The binder covered a mixed surface of helices, strands and loops on ribosomal-protein-S5p-alanine acetyltransferase from Rhizobiaceae, where aromatic and aliphatic side chains lay among polar and charged ones. All structures were predicted by computer, and each outcome was calculated from the modelled interface rather than measured.

Target sequence: MTVLEGAKVRLRRVSSEDAEARFALGTDAEIVNMFGVSLSDAKPMTRDAVEQWAEGQANSPYAWAIEVEGCLVGEIKLHSINVHDRRASMAIGKYDRTRLGKGVGTEAIRLLLRHAFTELKLHRIGIRVLAYNERAIRAYTKCGFIIEGRERETAFVDGSWQDDLMMGLLSTEYLT

Starting 68-residue minibinder: SKEFNKLLYAMVQKAIDTDDKELFDKAKSMAKREYGDDVKFMDSRGRFLYLQVKDDGKYYLYLFFFFI

This is the structural model for those sequences.
Amino acid sequence: MTVLEGAKVRLRRVSSEDAEARFALGTDAEIVNMFGVSLSDAKPMTRDAVEQWAEGQANSPYAWAIEVEGCLVGEIKLHSINVHDRRASMAIGKYDRTRLGKGVGTEAIRLLLRHAFTELKLHRIGIRVLAYNERAIRAYTKCGFIIEGRERETAFVDGSWQDDLMMGLLSTEYLT
Amino acid sequence: SKEFNKLLYAMVQKAIDTDDKELFDKAKSMAKREYGDDVKFMDSRGRFLYLQVKDDGKYYLYLFFFFI
């Protein structure tokens, strides 16, 4: 697995040491709510759960820890990979709100997009995002993703039905 | 058990990574058989799923979260 190095952000392999850092960060209900988890369902991760997370991600060639100034602040990965069609979906998440409002998300996305298009030779990267997650939508748009559709009432969150936006980026549209 | 939860986690991760619905449904069935009503699957398609289980009087949350 390749380490992807930017100005402020380093994408690296998840390791067993990340379990303790992830456990210490806990679960922020407002953060998980932006990914479709009702506030009442947000529960702290157990130590056992974070250890299993770290082991699983460490074995994935498509999952990276997001590191800023030597600290774990989130993760980014490719999933739903289709080799024949040369496409994948991207997902990114943060664990530490104190660092992620300063361009960390967009830098992490750009590092992965460069790797995906230039080294993995993918043609297309897609994302799904809840329509109310305006910060994420702005970050994806800033990275060049284009809205391609709206999946109406696809998530039941906090007692109401919520839409997803589908966004995509083609290799021919990608800017370095 | 830890070993069962490790297997379940690996199955879910592979199912998500390869978009394998049959493997995902198998993981759901295994979790339901082992934990009954103490397990909850959250299908967020492109957002990570997480599995909330109760074991030994404690809640175990197996998370694949992606957030901004």
């Amino acid at each position: 697995m390749t380490v992807l190095e930017g100005a402020k952000v380093r994408l690296r392999r998840v390791s067993s040491e990340d379990a303790e850092a992830r456990f210490a960060l806990g679960t922020d209900a407002e953060i998980v709510n932006m990914f479709g988890v009702s506030l009442s369902d947000a529960k702290p991760m157990t130590r056992d759960a974070v250890e299993q997370w770290a082991e699983g991600q460490a074995n994935s060639p498509y999952a990276w820890a997001i590191e800023v100034e030597g600290c774990l602040v989130g993760e980014i990965k490719l999933h739903s990979i289709n080799v024949h069609d040369r496409r994948a979906s991207m997902a990114i998440g943060k664990y530490d709100r104190t660092r992620l409002g300063k361009g960390v998300g967009t830098e992490a996305i750009r590092l992965l997009l460069r790797h995906a298009f230039t080294e993995l030779k993918l043609h297309r990267i897609g994302i799904r995002v809840l329509a109310y997650n305006e910060r994420a939508i702005r970050a994806y748009t800033k990275c060049g993703f284009i809205i391609e559709g709206r999946e109406r009432e696809t998530a039941f969150v906090d007692g109401s039905w919520q839409d997803d936006l589908m966004m995509g980026l083609l290799s021919t549209e990608y800017l370095t | 058990s830890k070993e069962f939860n490790k297997l379940l986690y690996a199955m879910v991760q592979k199912a998500i990574d390869t978009d394998d619905k049959e493997l995902f449904d198998k993981a759901k069935s295994m979790a339901k058989r082992e934990y009954g009503d103490d397990v909850k699957f959250m299908d967020s398609r492109g957002r990570f799923l997480y599995l909330q289980v109760k074991d030994d009087g404690k809640y175990y949350l197996y998370l694949f979260f992606f957030f901004i």

Each candidate was made from, and compared with, the best design so far, called the reference. The first carried Arg47Tyr in a binder loop and Tyr60Arg in its third strand. The starting design could not be placed reliably on the target, so the old residues had no assignable contacts. Predicted binding was about the same. The candidate's placement was also uncertain, and the mutations were not kept.

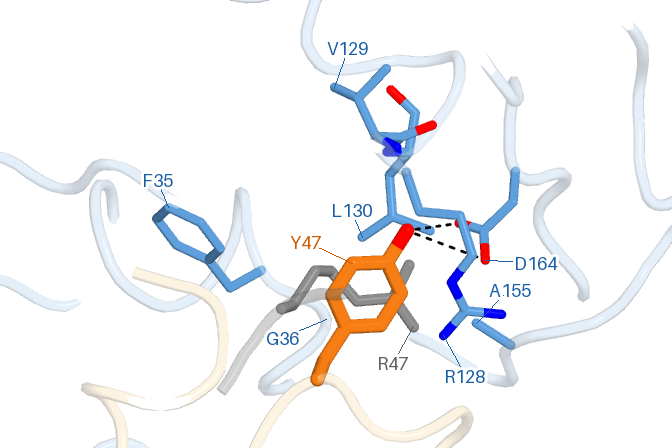
Arg47Tyr near target Phe35, Arg128 and Asp164, with the old side chain gray, the new one orange and target residues blue. Each close-up shows one of several predicted models, with close polar atoms joined by dashes; only those that persist from model to model count as bonds in the text.

The second candidate combined Asp19Ser in a loop, Phe48Gln in the second strand, and Tyr60Arg and Phe65Gln in the third, again with no known prior contacts. It underperformed the start in silico. Aromatic side chains had given way to polar ones, but without a dependable pose the loss could not be explained.

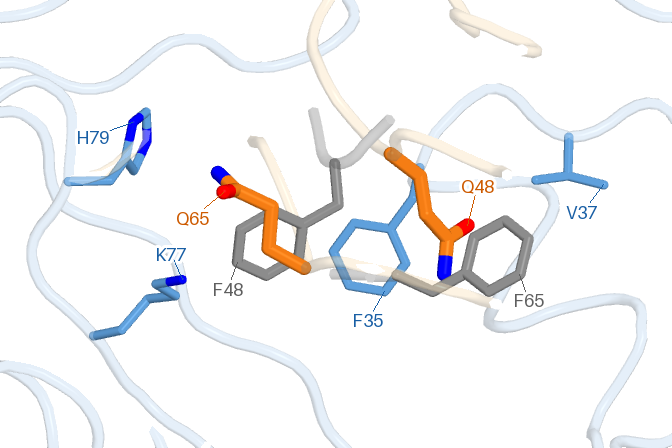
Phe65Gln and Phe48Gln with target Phe35, Val37, Lys77 and His79, the old binder overlaid on the new pose.

Tyr50Met and Gln52Glu in the second strand were next combined with Tyr60Glu in the third and Phe67Leu in the C-terminal loop, all at positions whose partners were unknown. The modelled interaction got weaker. No clear binding mode emerged to suggest a cause, and the start remained the reference.

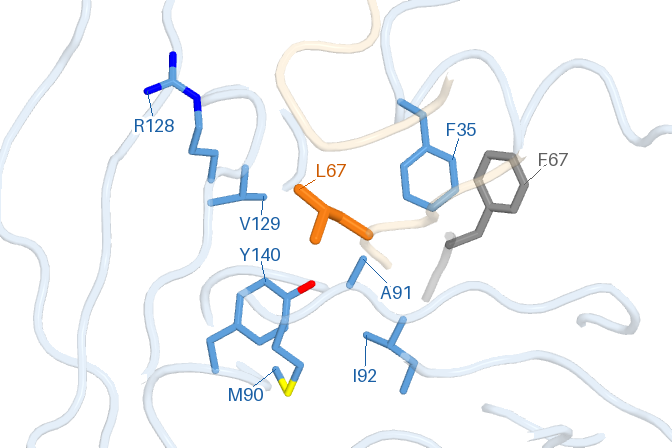
Phe67Leu with target Phe35, Ile92 and Arg128.

Phe67Leu was then made alone, replacing a ring with no established contacts. Predicted binding was stronger, and this candidate became the reference. Leu67 lay against target His79 and hydrogen-bonded to it through a backbone group. The smaller hydrophobic side chain may have let the tail settle beside this target strand, a benefit presumably masked by the other mutations in the preceding candidate.

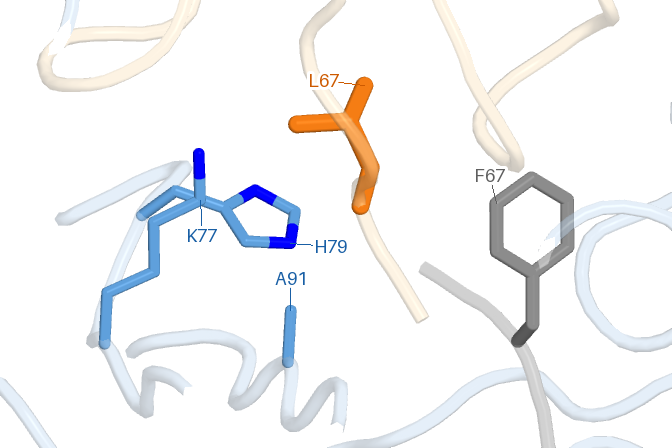
Phe67Leu with target Lys77, His79 and Ala91, the old binder overlaid on the new pose.

The next candidate joined Asp19Tyr to Tyr59Gln, Leu61Tyr and Phe65Asp in the third strand. Asp19 had rested on target Ser80, while Tyr59 and Phe65 grazed target Lys43 and Lys77, respectively. Leu61 had packed against target Met45 and paired its backbone with that of Thr46. The set was computed to be highly unfavorable and was discarded. It no longer docked reliably, possibly because the altered strand fitted the target poorly.

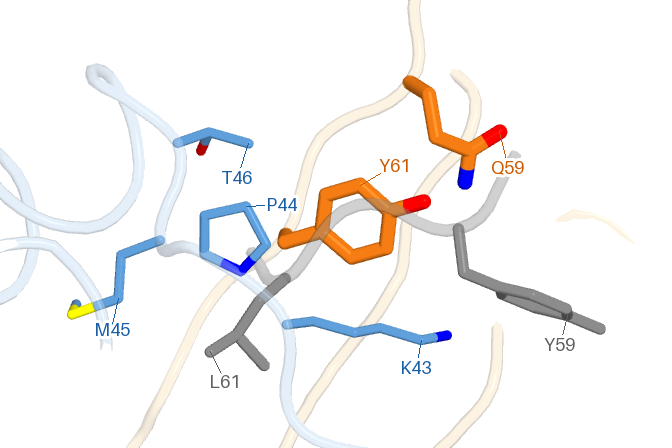
Leu61Tyr and Tyr59Gln with target Lys43, Pro44, Met45 and Thr46.

Arg45Pro, Tyr59Phe, Tyr62Pro and Ile68Gln followed. Loop residue Arg45 had only brushed target Arg128, and the tyrosines were similarly peripheral. The terminal Ile68 had packed against target Phe35 and Arg128, with a backbone hydrogen bond to Ile92. Predicted binding was weaker, and the reference stood. The pose became uncertain, perhaps because proline, which lacks a backbone NH, disrupted the third strand.

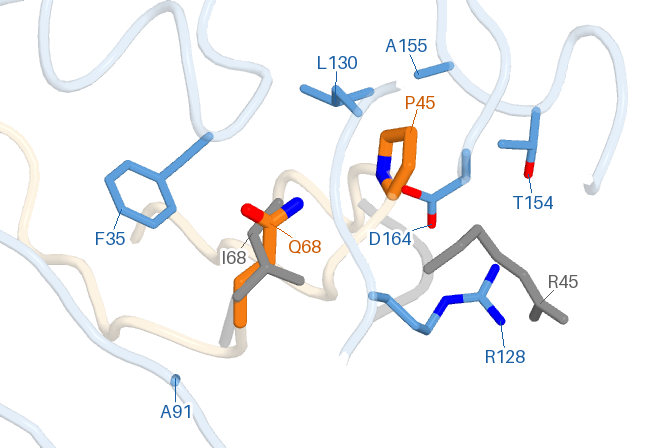
Ile68Gln and Arg45Pro with target Phe35, Arg128 and Asp164.

Another candidate combined Ile68Gln with the strand mutations Met42Ile, Asp55Lys and Tyr60Glu. Ile68 had the contacts just described, Tyr60 lay on target Thr46, and Met42 and Asp55 had no persistent partner. It outperformed the reference in silico, and all four mutations were carried forward. Glu60 still touched target Thr46. Gln68 kept the isoleucine's contacts, reached target Val129, and hydrogen-bonded to Asp164 and the Leu130 backbone, while binder Arg47 lost its salt bridge to Asp164. An amide plausibly suited these polar groups, although its contribution was not isolated here.

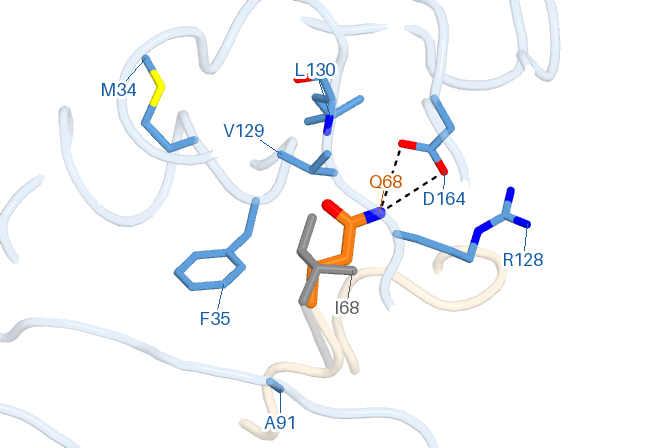
Ile68Gln with target Phe35, Val129, Leu130 and Asp164.

Gln13Asn shortened a side chain in the binder's first helix that had hydrogen-bonded to target Gln57. The modelled interaction got stronger, and the mutation was retained. Asn13 preserved that bond, binder Asp17 gained a salt bridge to target Lys77, and binder Phe66 traded contacts with target Glu75 and Lys77 for Val32. Binder Glu60 left target Thr46. The gain may have come from this repositioning.

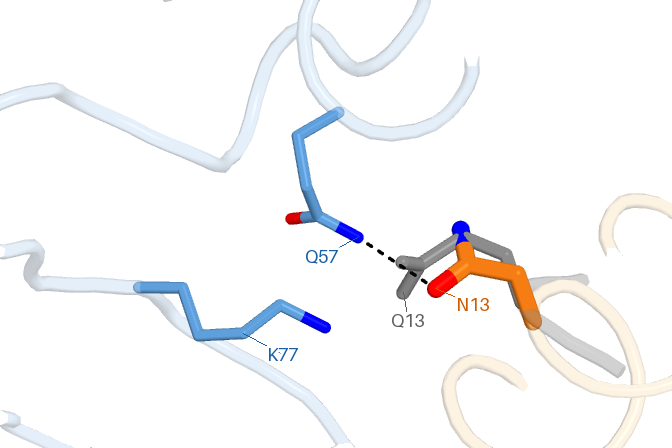
Gln13Asn with target Gln57 and Lys77.

Leu7Lys and Asp17Asn in the first helix were tested with Tyr62Leu and Phe66Ile in the third strand. Leu7 had no lasting contact, whereas Asp17 had its salt bridge and backbone bonds to target Ser80 and Ile81. Tyr62 had skimmed target Ala49, and Phe66 had lain against target Val32 and Phe35. The combination was computed to be favorable and became the reference. Asn17 kept the backbone bonds without the salt bridge, Ile66 made a backbone hydrogen bond to target Lys77, and Lys7 and Leu62 made little or no contact. The salt bridge thus appeared dispensable, but no single mutation could be credited.

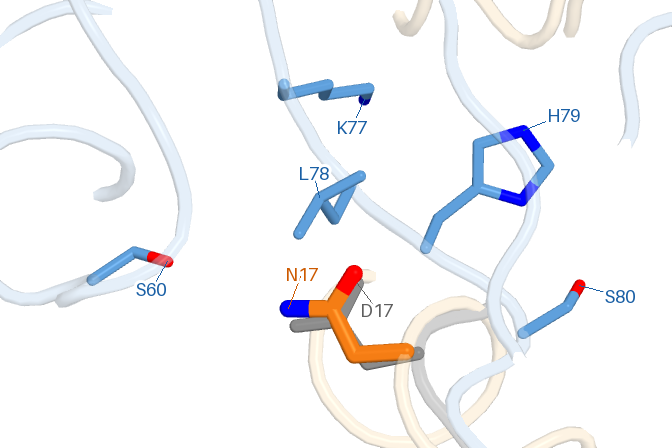
Asp17Asn with target Lys77, His79 and Ser80.

Gln68Ile restored the original terminal residue, removing a glutamine that engaged target Phe35, Ile92, Arg128, Val129, Leu130 and Asp164. Predicted binding was weaker, so glutamine stayed. Ile68 touched only target Arg128, and binder Leu67 stopped packing against His79, although binder Arg47 regained its bridge to Asp164. In this background, the amide's hydrogen bonds probably helped to hold the tail in place.

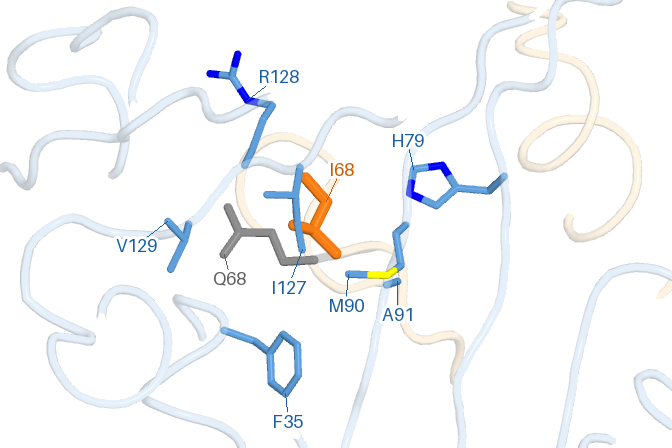
Gln68Ile with target Phe35, His79 and Arg128.

Gln68Glu was then combined with Leu61Val, Leu62His and Phe64Tyr. Gln68 held the same network as before, and Leu62 was marginal. Leu61 and Phe64 had both covered target Met45 and Ala49, with Phe64 also reaching Trp53. The modelled interaction got much weaker, and the set was dropped. Glu68 lay against target His79 and Arg128 without the former hydrogen bonds. Val61 and His62 shifted toward the target loop ending at Thr46, Tyr64 bonded to target Glu75, and none of the three touched Ala49. Repulsion between Glu68 and target Asp164, or poorer hydrophobic packing, could have contributed.

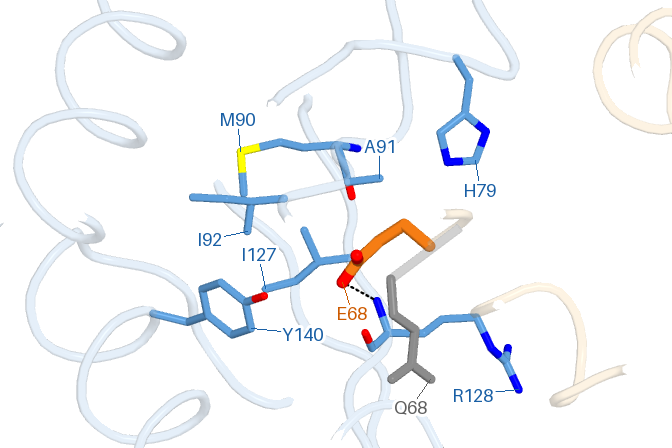
Gln68Glu with target His79, Ile92 and Arg128.

Gln52Glu and Tyr59Phe altered the second and third strands. Binder Gln52 had hydrogen-bonded to the backbone of target Asp41 and leaned on Lys43, which Tyr59 touched lightly. This pair outperformed the reference in silico and was adopted. Glu52 formed a salt bridge with target Lys43, whereas Phe59 had no regular partner. Elsewhere, binder Tyr9 gained packing against target Gln57, and binder Gln68 lost its bond to Leu130. Charge pairing was the likeliest benefit, though the mutations were not tested separately.

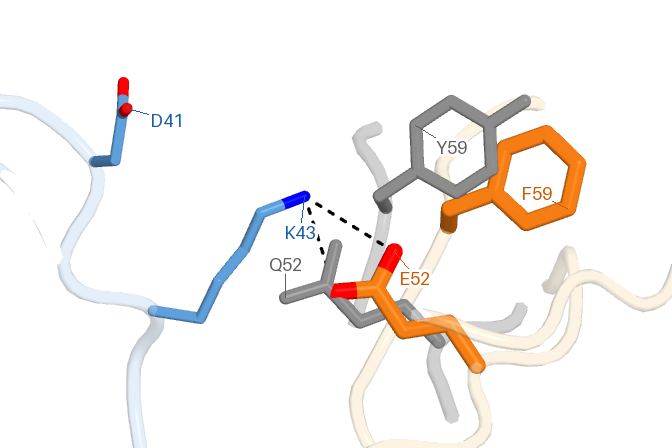
Gln52Glu and Tyr59Phe with target Asp41 and Lys43.

Lys6Arg, Asn13Gln, Ser29Ala and Leu51Ile came next. In the first helix, Lys6 had made a backbone hydrogen bond to target Gln52, and Asn13 had bonded to target Gln57. Ser29 in the second helix and Leu51 in the second strand lacked stable target contacts. Predicted binding was essentially unchanged, and the reference was kept. Arg6 added a salt bridge to target Glu55, and Gln13 switched to the backbone of target Gly56. Lost packing by binder Tyr9 and Asp19 may have offset any gain.

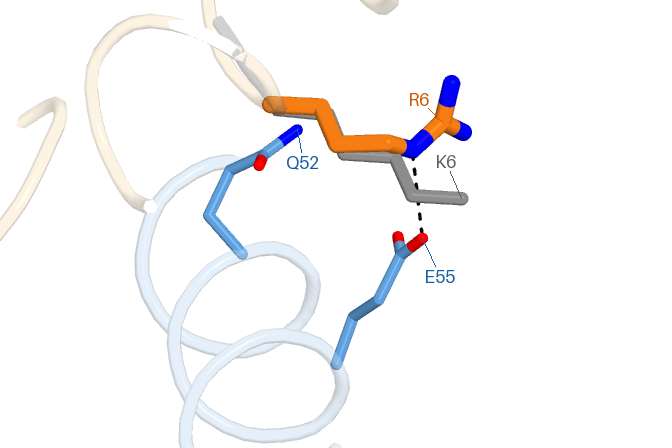
Lys6Arg with target Gln52 and Glu55.

Gln68Ile was tried again on the updated reference, in which Gln68 contacted target Phe35, Ile92, Arg128, Val129 and Asp164. It was computed to be roughly neutral and was not adopted. This time Ile68 retained the contacts with target Phe35, Arg128 and Ile92, and binder Arg47 again paired with Asp164. The better-seated tail, and the absence of a Leu130 bond to lose, may explain the difference from the earlier reversion.

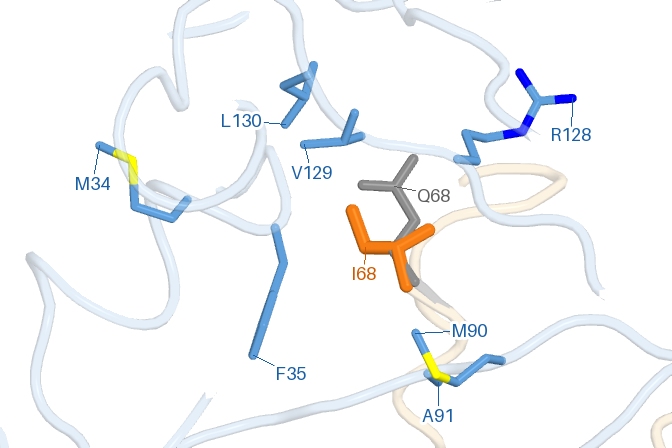
Gln68Ile with target Phe35, Arg128, Val129 and Leu130.

Phe48Ser was paired with Leu62Arg. Phe48 had rested against target Phe35 and Val37, while Leu62 had only skirted target Asp48, Ala49 and Gln52. The candidate underperformed by a wide margin in silico and was rejected. Ser48 scarcely reached target Phe35, Arg62 stayed peripheral, and binder Lys55 lost a salt bridge to target Asp48. Removing an aromatic ring from a hydrophobic patch was the probable cause, although the added arginine could not be excluded.

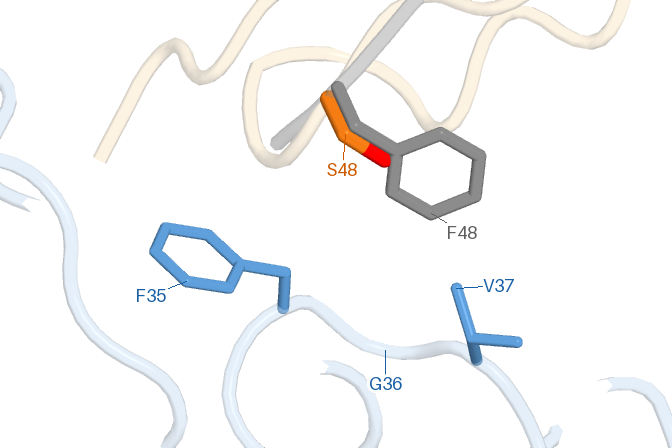
Phe48Ser with target Phe35, Gly36 and Val37.

Asn5Gln in the first helix was combined with Arg47Phe. Asn5 had touched target Gln52, and Arg47 had packed against target Phe35 and Leu130 while hydrogen-bonding to the Phe35 backbone. The modelled interaction got weaker, and neither mutation was kept. Gln5 held the same contact, and Phe47 spread over target Phe35, Arg128, Val129, Leu130 and Asp164 without the hydrogen bond. Binder Ile66 and Gln68 each lost some packing, suggesting that the ring competed with the tail for this surface.

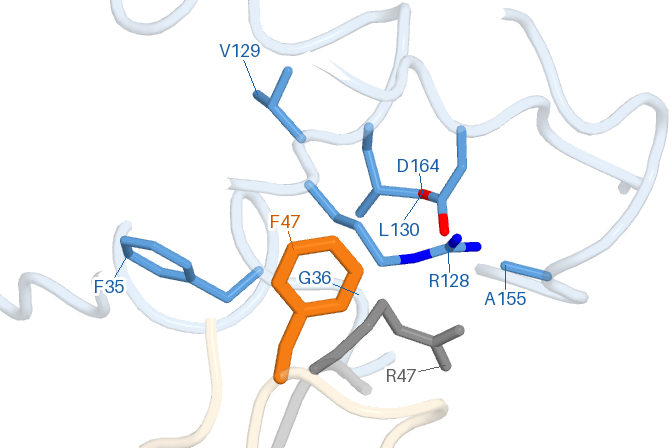
Arg47Phe with target Phe35, Arg128, Leu130 and Asp164.

The best design overall was the candidate that introduced Gln52Glu and Tyr59Phe. It also carried Leu7Lys, Gln13Asn, Asp17Asn, Met42Ile, Asp55Lys, Tyr60Glu, Tyr62Leu, Phe66Ile, Phe67Leu and Ile68Gln. Its predicted binding was far stronger than that of the start, and its interface was modelled with confidence.

Final sequence: SKEFNKKLYAMVNKAINTDDKELFDKAKSMAKREYGDDVKFIDSRGRFLYLEVKKDGKFELLLFFILQ

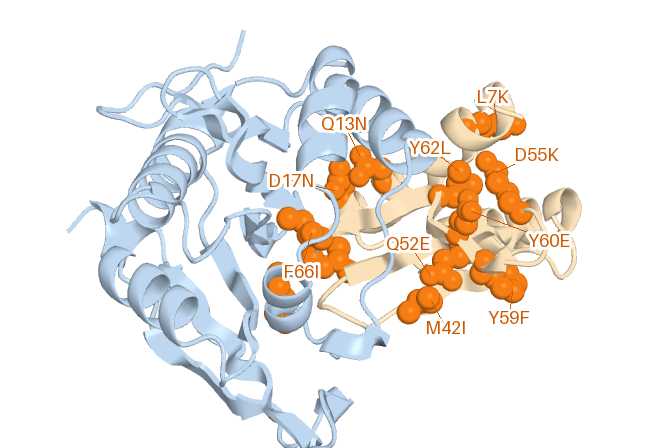
The final complex, with the target pale blue, the binder pale orange and side chains that differ from the start as orange spheres.

Taken together, the predictions favored a binder whose C-terminal end lay along the target's strands, with aliphatic Ile66 against target Phe35, Ala91 and Ile92, and leucine rather than phenylalanine at position 67 against target His79. A neutral amide at position 68, facing target Asp164, matched or exceeded isoleucine depending on the background. Hydrophobic contact also came from binder Phe48 on target Phe35 and Val37, and from binder Leu61 and Phe64 on the patch formed by target Met45, Ala49 and Trp53. In the first helix, the models favored the short amide Asn13, which joined Tyr9 at target Gln57, while the backbone of positions 16 and 17 bonded to target Ser80. Binder Glu52 and Lys55 complemented the charges of target Lys43 and Asp48, and binder Arg47 bonded to the backbone of target Phe35. The changes to avoid, each seen only alongside other mutations, were a polar residue at position 48, proline in the third strand, replacement of Leu61 or Phe64, phenylalanine at position 47 and an acidic side chain at position 68.